# Editing a minibinder against a bacterial YgiT-type zinc finger protein

The target was a YgiT-type zinc finger protein from bacteria.

Target sequence: MPKKTKSSKPAACGSCGGTDLVRRITTYPVMLTGDLEGRQIDVGRVALHQCRACGHMMPTPAGQAKVDRLVERGIELFRDLGGPRPPAGA

Starting binder sequence: QKYYVENEKELREALKKGDRVFAVEPADFAKAVLSEEELEKFDYIFSYDKKTGSKYFFAFPKQ

This is the structural model for those sequences.
Amino acid sequence: MPKKTKSSKPAACGSCGGTDLVRRITTYPVMLTGDLEGRQIDVGRVALHQCRACGHMMPTPAGQAKVDRLVERGIELFRDLGGPRPPAGA
Amino acid sequence: QKYYVENEKELREALKKGDRVFAVEPADFAKAVLSEEELEKFDYIFSYDKKTGSKYFFAFPKQ
């Protein structure tokens, strides 16, 4: 019933152009930037398409929404805990 | 409620209570001891600080 599924499946891998894409639910890594540079958040069980030729991962729209939500929560937790940094002076 | 946990026993106790979990340094540990089925019961992230090598696990009750 492909017509019930949103057009979330890409036609080709965004990295290598291959068309052998598989739907997976797996961990998706996000590298942080700015004041959190050097930190990585791995979001568990993200719906995505992965290229079997090169391994590139492309979250579905639902998967990307989960990534965005949990990355935001992870960033807030890093700031609440202060990380390894002392509290910034005002 | 948030729980800071440092070992497998504390991790499992916090998860059974449905508390938010924060684990410092044992993030690879949480992956090693929790099955995929157990992890599906939560929203969770793993985190890695490249500058310090520290690893974290955050789990949240689903709402």

All structures were computer models, and every effect on binding was predicted by evaluating them, not measured.

## Variant 1: Lys51Leu

Lys51Leu ranked about level with the starting design, which remained the current lead. The edit replaced a charged side chain in a binder loop with a hydrophobic one. Neither design could be placed reliably on the target, so there were no contacts to interpret.

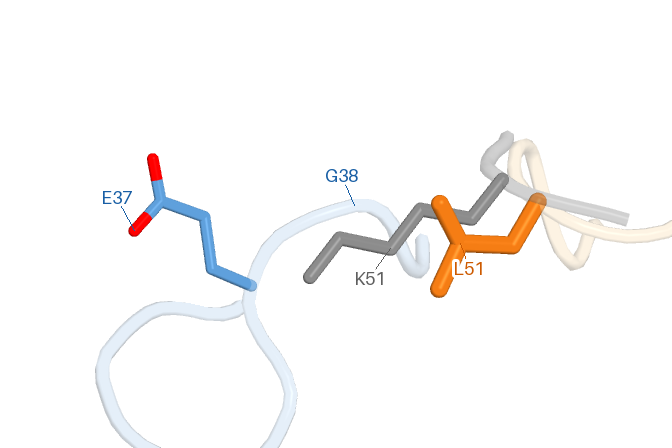
Lys51Leu near target Glu37 and Gly38, with the old side chain in gray, the new one in orange and target residues in blue. Throughout, dashed lines are the polar contacts of just the one model drawn; the text goes by what most predictions agree on, which may be fewer bonds.

## Variant 2: Glu40Phe + Lys50Gln

Glu40Phe + Lys50Gln left computed binding essentially unchanged, and neither edit was kept. The binder traded an acid in its third helix for an aromatic ring, and a loop lysine for a neutral amide. Its position on the target remained uncertain.

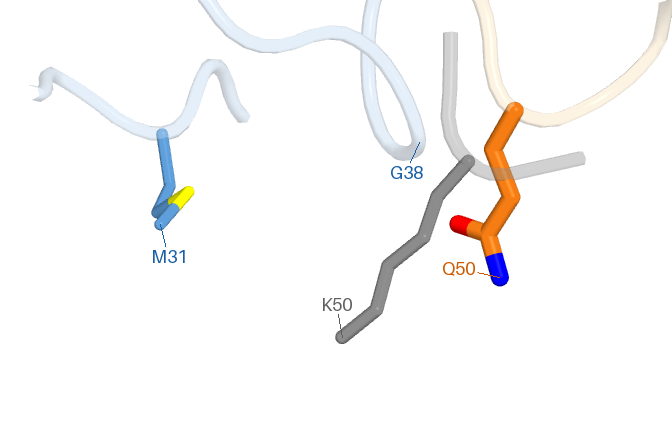
Lys50Gln, shown with target Met31 and Gly38.

## Variant 3: Glu37Lys

Glu37Lys was predicted to boost binding, and this variant became the current lead. The binder now adopted a defined position, yet its new Lys37, in the third helix, made no consistent contact with the target. The charge reversal may have acted indirectly, but the contacts did not explain the gain.

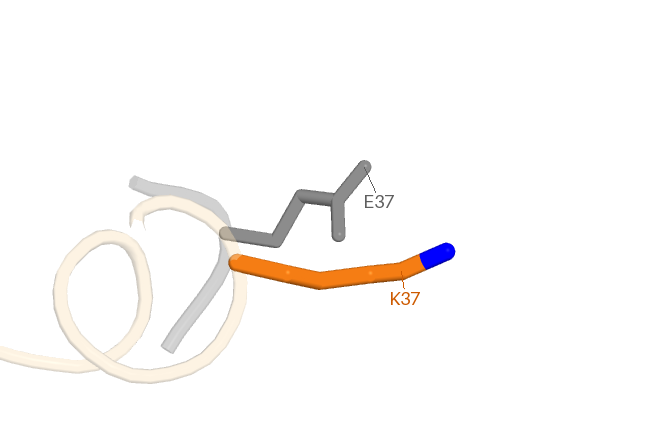
Glu37Lys on the binder, with no target residue near enough to draw.

## Variant 4: Lys2Phe + Asp49Tyr

With Lys2Phe + Asp49Tyr, the modelled interaction was about as strong as before, and the current lead stood. Binder Phe2 reached target Leu77 and Leu81, whereas Lys2 had lacked a stable partner. Binder Tyr49 still lay against target Arg39 but could not form the salt bridge that Asp49 had made. A hydrophobic gain may have offset an electrostatic loss, although neither edit was tested alone.

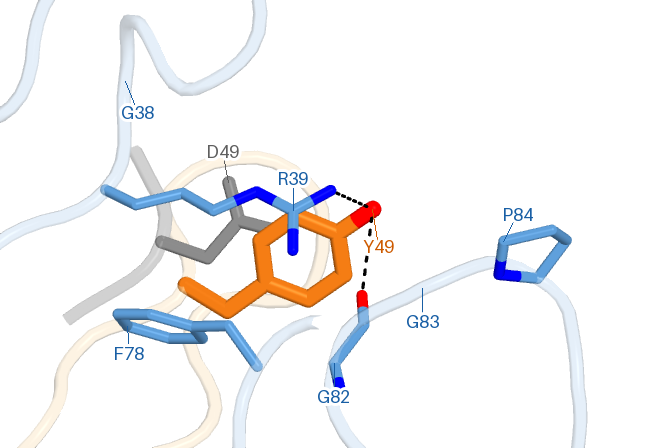
Asp49Tyr, with target residues including Arg39, Phe78 and Pro84.

## Variant 5: Phe58Tyr

Phe58Tyr made no appreciable difference to the ranking and was not carried forward. At this position in the binder's third strand, either ring rested against target Leu77. The added hydroxyl gained no hydrogen bond to the target, suggesting that the ring supplied what this contact needed.

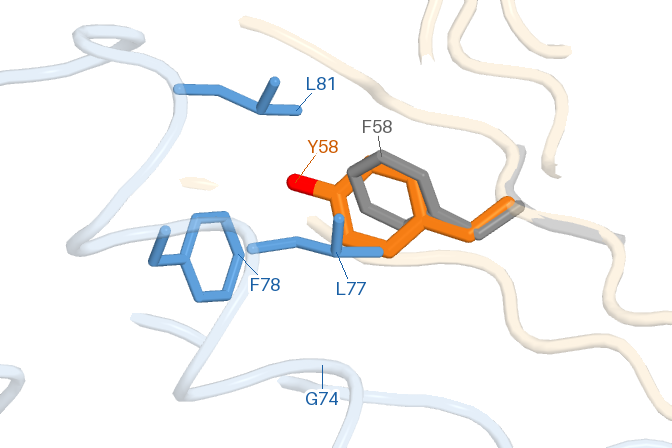
Phe58Tyr beside target Gly74, Leu77, Phe78 and Leu81.

## Variant 6: Ser47Ala

Computed binding went up with Ser47Ala, which joined the current lead. In the binder's second strand, both serine and alanine touched target Phe78, and a methyl group plausibly suited that ring better than a hydroxyl with no target partner. Changes elsewhere may also have helped: binder Lys50 now lay against target Gln40 and hydrogen-bonded to it, and binder Tyr56 met target Leu81.

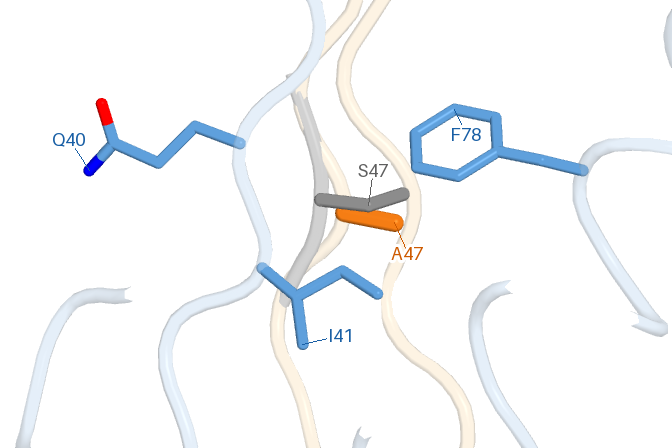
Ser47Ala, shown with target Gln40, Ile41 and Phe78.

## Variant 7: Tyr4Phe + Lys50Phe

Tyr4Phe + Lys50Phe ranked higher, and both edits were carried forward. Binder Tyr4 had touched target Arg85 and Pro86, whereas the less polar Phe4 settled against target Leu81. Its binder neighbour Tyr3 gained contact with target Leu77.

Binder Phe50 kept the backbone hydrogen bond to target Gly38 and the packing against Gly38 and Gln40, giving up lysine's hydrogen bond to Gln40. A flat ring may have covered this surface better than a flexible chain, but this comparison could not divide the credit between the edits.

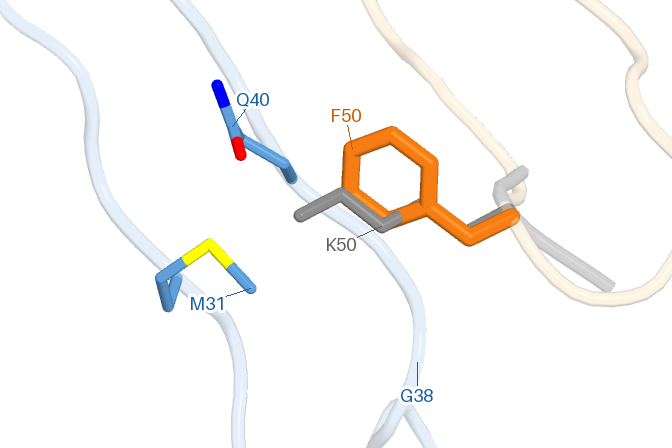
Lys50Phe near target Met31, Gly38 and Gln40.

## Variant 8: Phe4Tyr + Ile45His

Phe4Tyr + Ile45His was expected to reduce affinity sharply and was discarded. Binder Ile45 had sat among target Ile41, Val43 and Leu70. Histidine kept those neighbours and added a hydrogen bond to the Leu70 backbone, but burying a polar ring among hydrophobic side chains probably cost more than that bond returned.

Binder Tyr4 stayed on target Leu81, binder Tyr3 lost target Leu77, and binder Phe58 gained target Gly74 and Phe78. Histidine was the likelier cause of the drop, though it was not isolated.

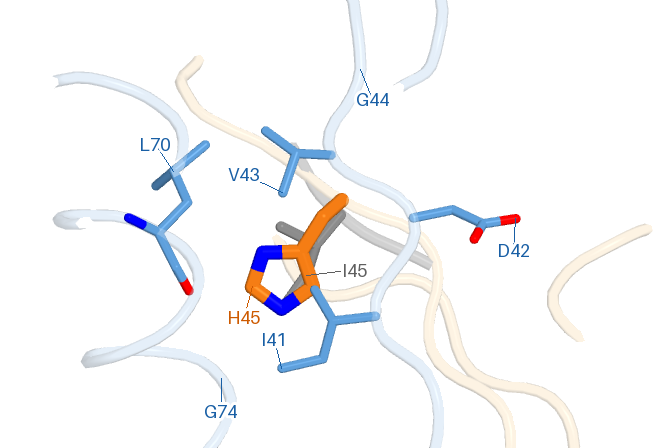
Ile45His, with target residues including Ile41, Val43, Leu70 and Gly74.

## Variant 9: Val21Gly

Predicted affinity held roughly steady with Val21Gly, and the current lead was retained. In a binder loop, Val21 had only grazed target Arg73 and Leu77. Glycine made no lasting contact, and binder Tyr3 also came away from target Leu77. These contacts appeared to contribute little.

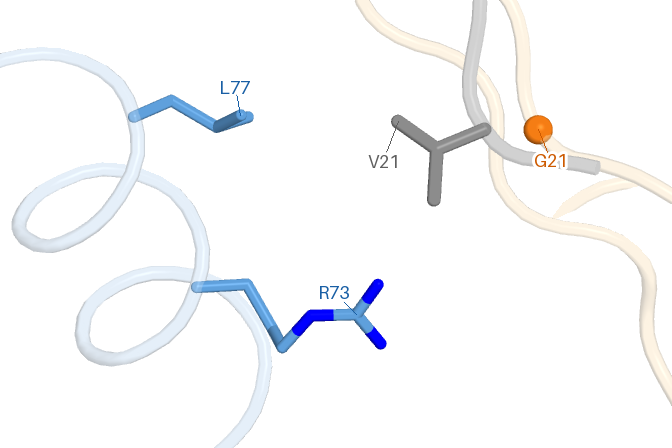
Val21Gly, shown with target Arg73 and Leu77.

## Variant 10: Asp43Gln + Asp49Tyr

The modelled interaction got weaker with Asp43Gln + Asp49Tyr, so both edits were dropped. Binder Asp43 had formed salt bridges with target Lys66 and Arg69 and touched Leu70, while binder Asp49 had paired with target Arg39. Neither neutral replacement held a consistent contact, and the binder sat differently on the target. Since Asp49Tyr had been tolerated alongside Lys2Phe, suspicion fell on losing the charge at binder position 43, or on losing both acids together.

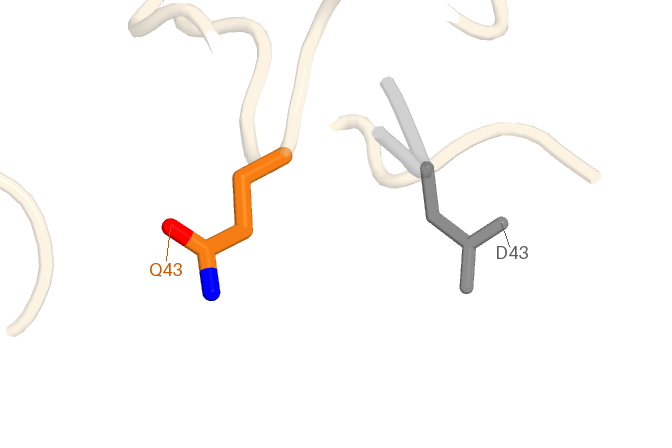
Asp43Gln, with the old binder superimposed on the new pose and no target residue close enough to draw.

## Variant 11: Ile45Val + Ala47Asp

Ile45Val + Ala47Asp was expected to enhance affinity and became the current lead. The smaller binder Val45 preserved the hydrophobic contacts with target Ile41, Val43 and Leu70. Where binder Ala47 had touched target Phe78, Asp47 lay against target Ile41 and Arg39, taking over the Arg39 salt bridge from binder Asp49. Position 47 could evidently accept a polar group when it had a partner.

Farther away, binder Phe4 reached target Arg85, binder Glu25 formed a salt bridge with that arginine, and binder Thr52 met target Pro84. Better charge pairing was a plausible explanation, but the edits' separate contributions were unknown.

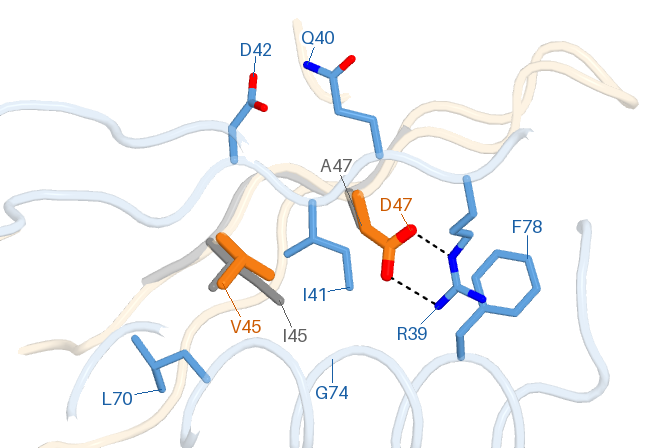
Ile45Val + Ala47Asp, with target residues including Arg39, Ile41, Leu70 and Phe78.

## Variant 12: Phe50Lys

Computed binding went down with Phe50Lys, and phenylalanine stayed. Binder Lys50 maintained the backbone hydrogen bond and packing with target Gly38 but did not cover Gln40. The salt bridge between binder Glu25 and target Arg85 also disappeared. This single reversal supported a contribution from the ring, probably through its broader contact with the target.

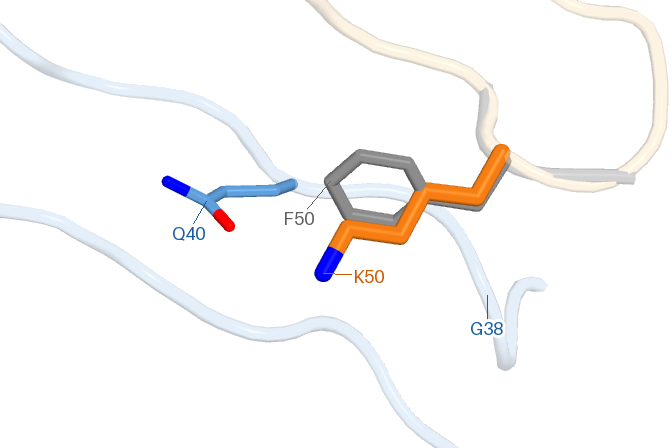
Phe50Lys beside target Gly38 and Gln40.

## Variant 13: Val45Phe + Phe50Lys

Val45Phe + Phe50Lys ranked far lower than the current lead and was set aside. Binder Phe45 still touched target Ile41 and Val43 but exchanged Leu70 for Gly74. Binder Lys50 retained only its backbone hydrogen bond to target Gly38. Meanwhile, binder Asp47 gained target Phe78, and binder Tyr56 replaced Thr52 against target Pro84. The fall exceeded that for Phe50Lys alone, suggesting that the bulky ring at position 45 added a penalty.

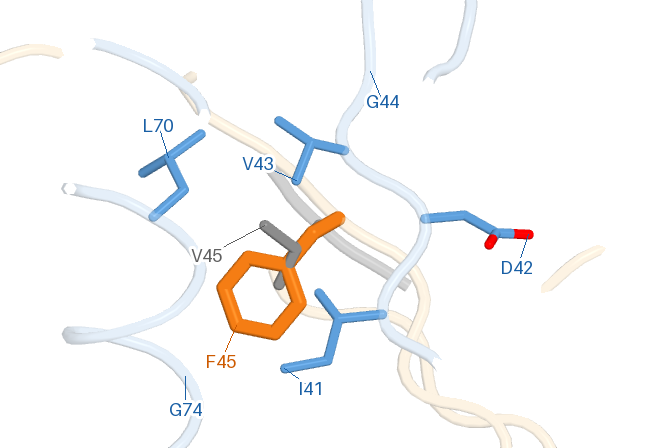
Val45Phe, with target residues including Ile41, Val43, Leu70 and Gly74.

## Variant 14: Val45Phe + Tyr48Ile

Val45Phe + Tyr48Ile was predicted to diminish binding greatly, and neither edit was kept. Binder Phe45 contacted target Ile41 and Gly74, losing Val43 and Leu70. Binder Ile48 preserved the backbone hydrogen bond with target Gln40 but lacked tyrosine's packing against it.

Among other shifts, binder Asp47 lost target Ile41, and binder Phe4 traded target Leu81 for Pro86. The second strand apparently fitted less well, and either edit could have contributed.

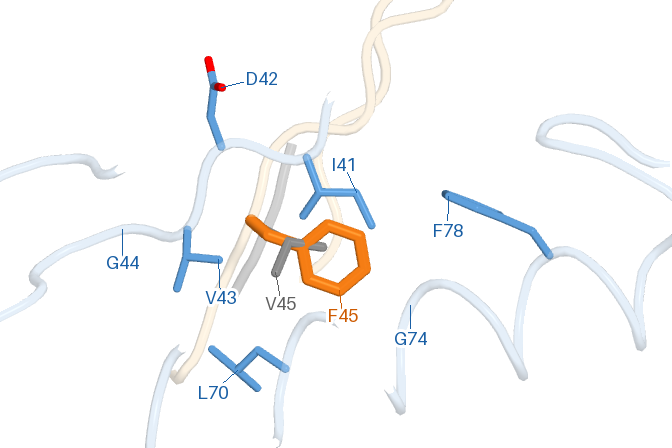
Val45Phe, with target residues including Ile41, Val43, Leu70, Gly74 and Phe78.

## Variant 15: Val45Phe

Val45Phe alone made the modelled interaction much weaker, so valine remained. The ring touched target Ile41, Gly74 and Leu77, abandoning valine's contacts with Val43 and Leu70. Binder Asp47, Thr52 and Phe58 lost target Ile41, Pro84 and Phe78, respectively. New contacts from binder Asp49 to target Arg39 and from binder Tyr56 to target Pro84 did not compensate.

This edit was thus sufficient for a large predicted loss. Although hydrophobic, phenylalanine was probably too big for the space between the target's strand and helix, and disturbed the surrounding fit.

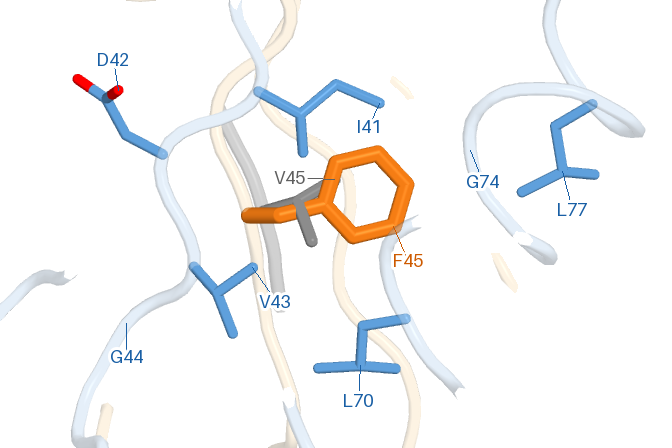
Val45Phe, with target residues including Ile41, Val43, Leu70, Gly74 and Leu77.

## Variant 16: Asp47Ala + Phe58Met

Asp47Ala + Phe58Met ranked lower, leaving the current lead in place. Binder Ala47 returned to target Phe78, and the salt bridge with target Arg39 passed back to binder Asp49, with the like charge of binder Lys51 now near that arginine. Binder Phe58 had spanned target Gly74, Leu77, Phe78 and Leu81, whereas the narrower methionine reached only Leu77.

Binder Phe4 and Glu25 also lost target Arg85, and binder Thr52 lost target Pro84. Poorer electrostatics and thinner coverage of the helix were both plausible causes.

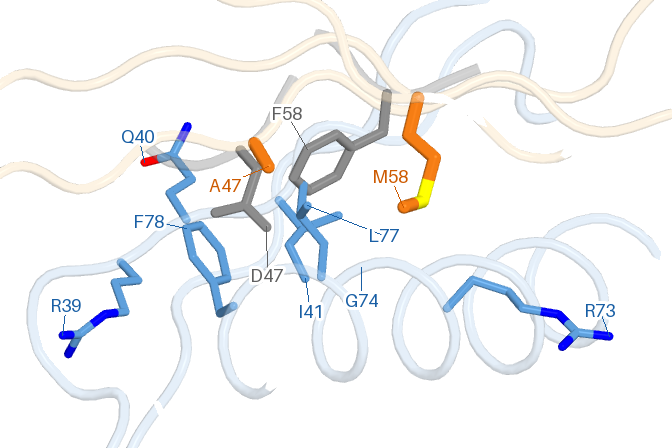
Asp47Ala + Phe58Met, with target residues including Arg39, Ile41, Gly74, Leu77 and Phe78.

## Variant 17: Tyr48Ile + Phe50Lys

Computed binding went down steeply with Tyr48Ile + Phe50Lys, and the pair was rejected. Binder Ile48 and Lys50 kept their backbone hydrogen bonds to target Gln40 and Gly38, respectively, and both touched Gln40. The lysine added a hydrogen bond to Gln40 but lost the packing against Gly38. Binder Glu25 and Thr52 separated from target Arg85 and Pro84.

The loss was larger than for Phe50Lys alone, hinting that the Tyr48 ring mattered too, although the unchanged contacts at that position did not show why.

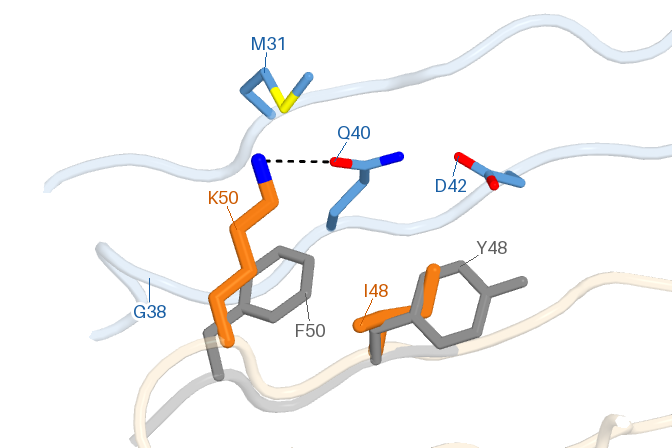
Tyr48Ile + Phe50Lys near target Met31, Gly38, Gln40 and Asp42.

## The resulting design: Tyr4Phe + Glu37Lys + Ile45Val + Ser47Asp + Lys50Phe

Variant 11 was the best design overall. It ranked far higher than the starting design, and its interface was predicted with confidence.

Final binder sequence: QKYFVENEKELREALKKGDRVFAVEPADFAKAVLSEKELEKFDYVFDYDFKTGSKYFFAFPKQ

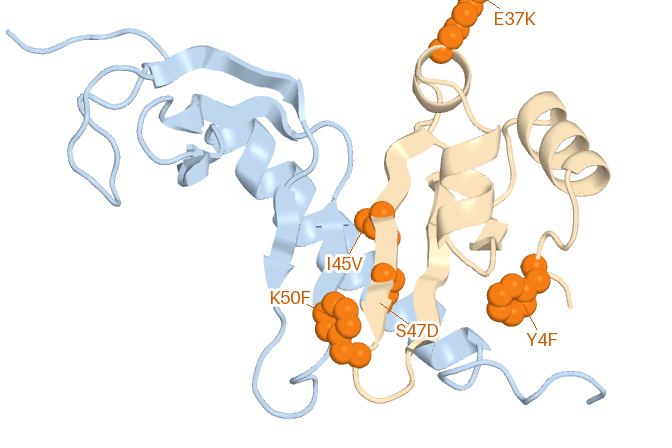
The whole final complex, with the target in pale blue, the binder in pale orange and side chains that differ from the start as orange spheres.

## What this target wants from a binder

The predictions favored a binder strand paired with the target's strand, with backbone hydrogen bonds from binder Tyr44, Phe46, Tyr48 and the adjoining loop residue Phe50 to target Gly44, Asp42, Gln40 and Gly38, respectively. Along it, binder position 45 did best with a compact aliphatic side chain, valine or isoleucine, against target Ile41, Val43 and Leu70. Phenylalanine was preferred to lysine at binder position 50, and paired edits pointed to tyrosine over isoleucine at 48.

In the favored model, binder Tyr3, Phe4, Tyr56, Phe58 and Phe60 laid aromatic rings over the target helix around Leu77, Phe78 and Leu81, and position 58 also tolerated tyrosine. Binder acids met the target's basic residues: Asp43 paired with Lys66 and Arg69, Asp47 with Arg39, Glu36 with Arg45, and Glu6 and Glu25 with Arg85. None of these acids was tested alone. Binder Lys37 was also favored, for reasons the contacts left open.

The predictions argued most clearly against phenylalanine at binder position 45, and plainly against lysine at 50. With less certainty, because the edits came in pairs, they also disfavored histidine at 45, removing the acid at 43 or 47, and replacing the ring at 48 or 58 with a nonaromatic side chain.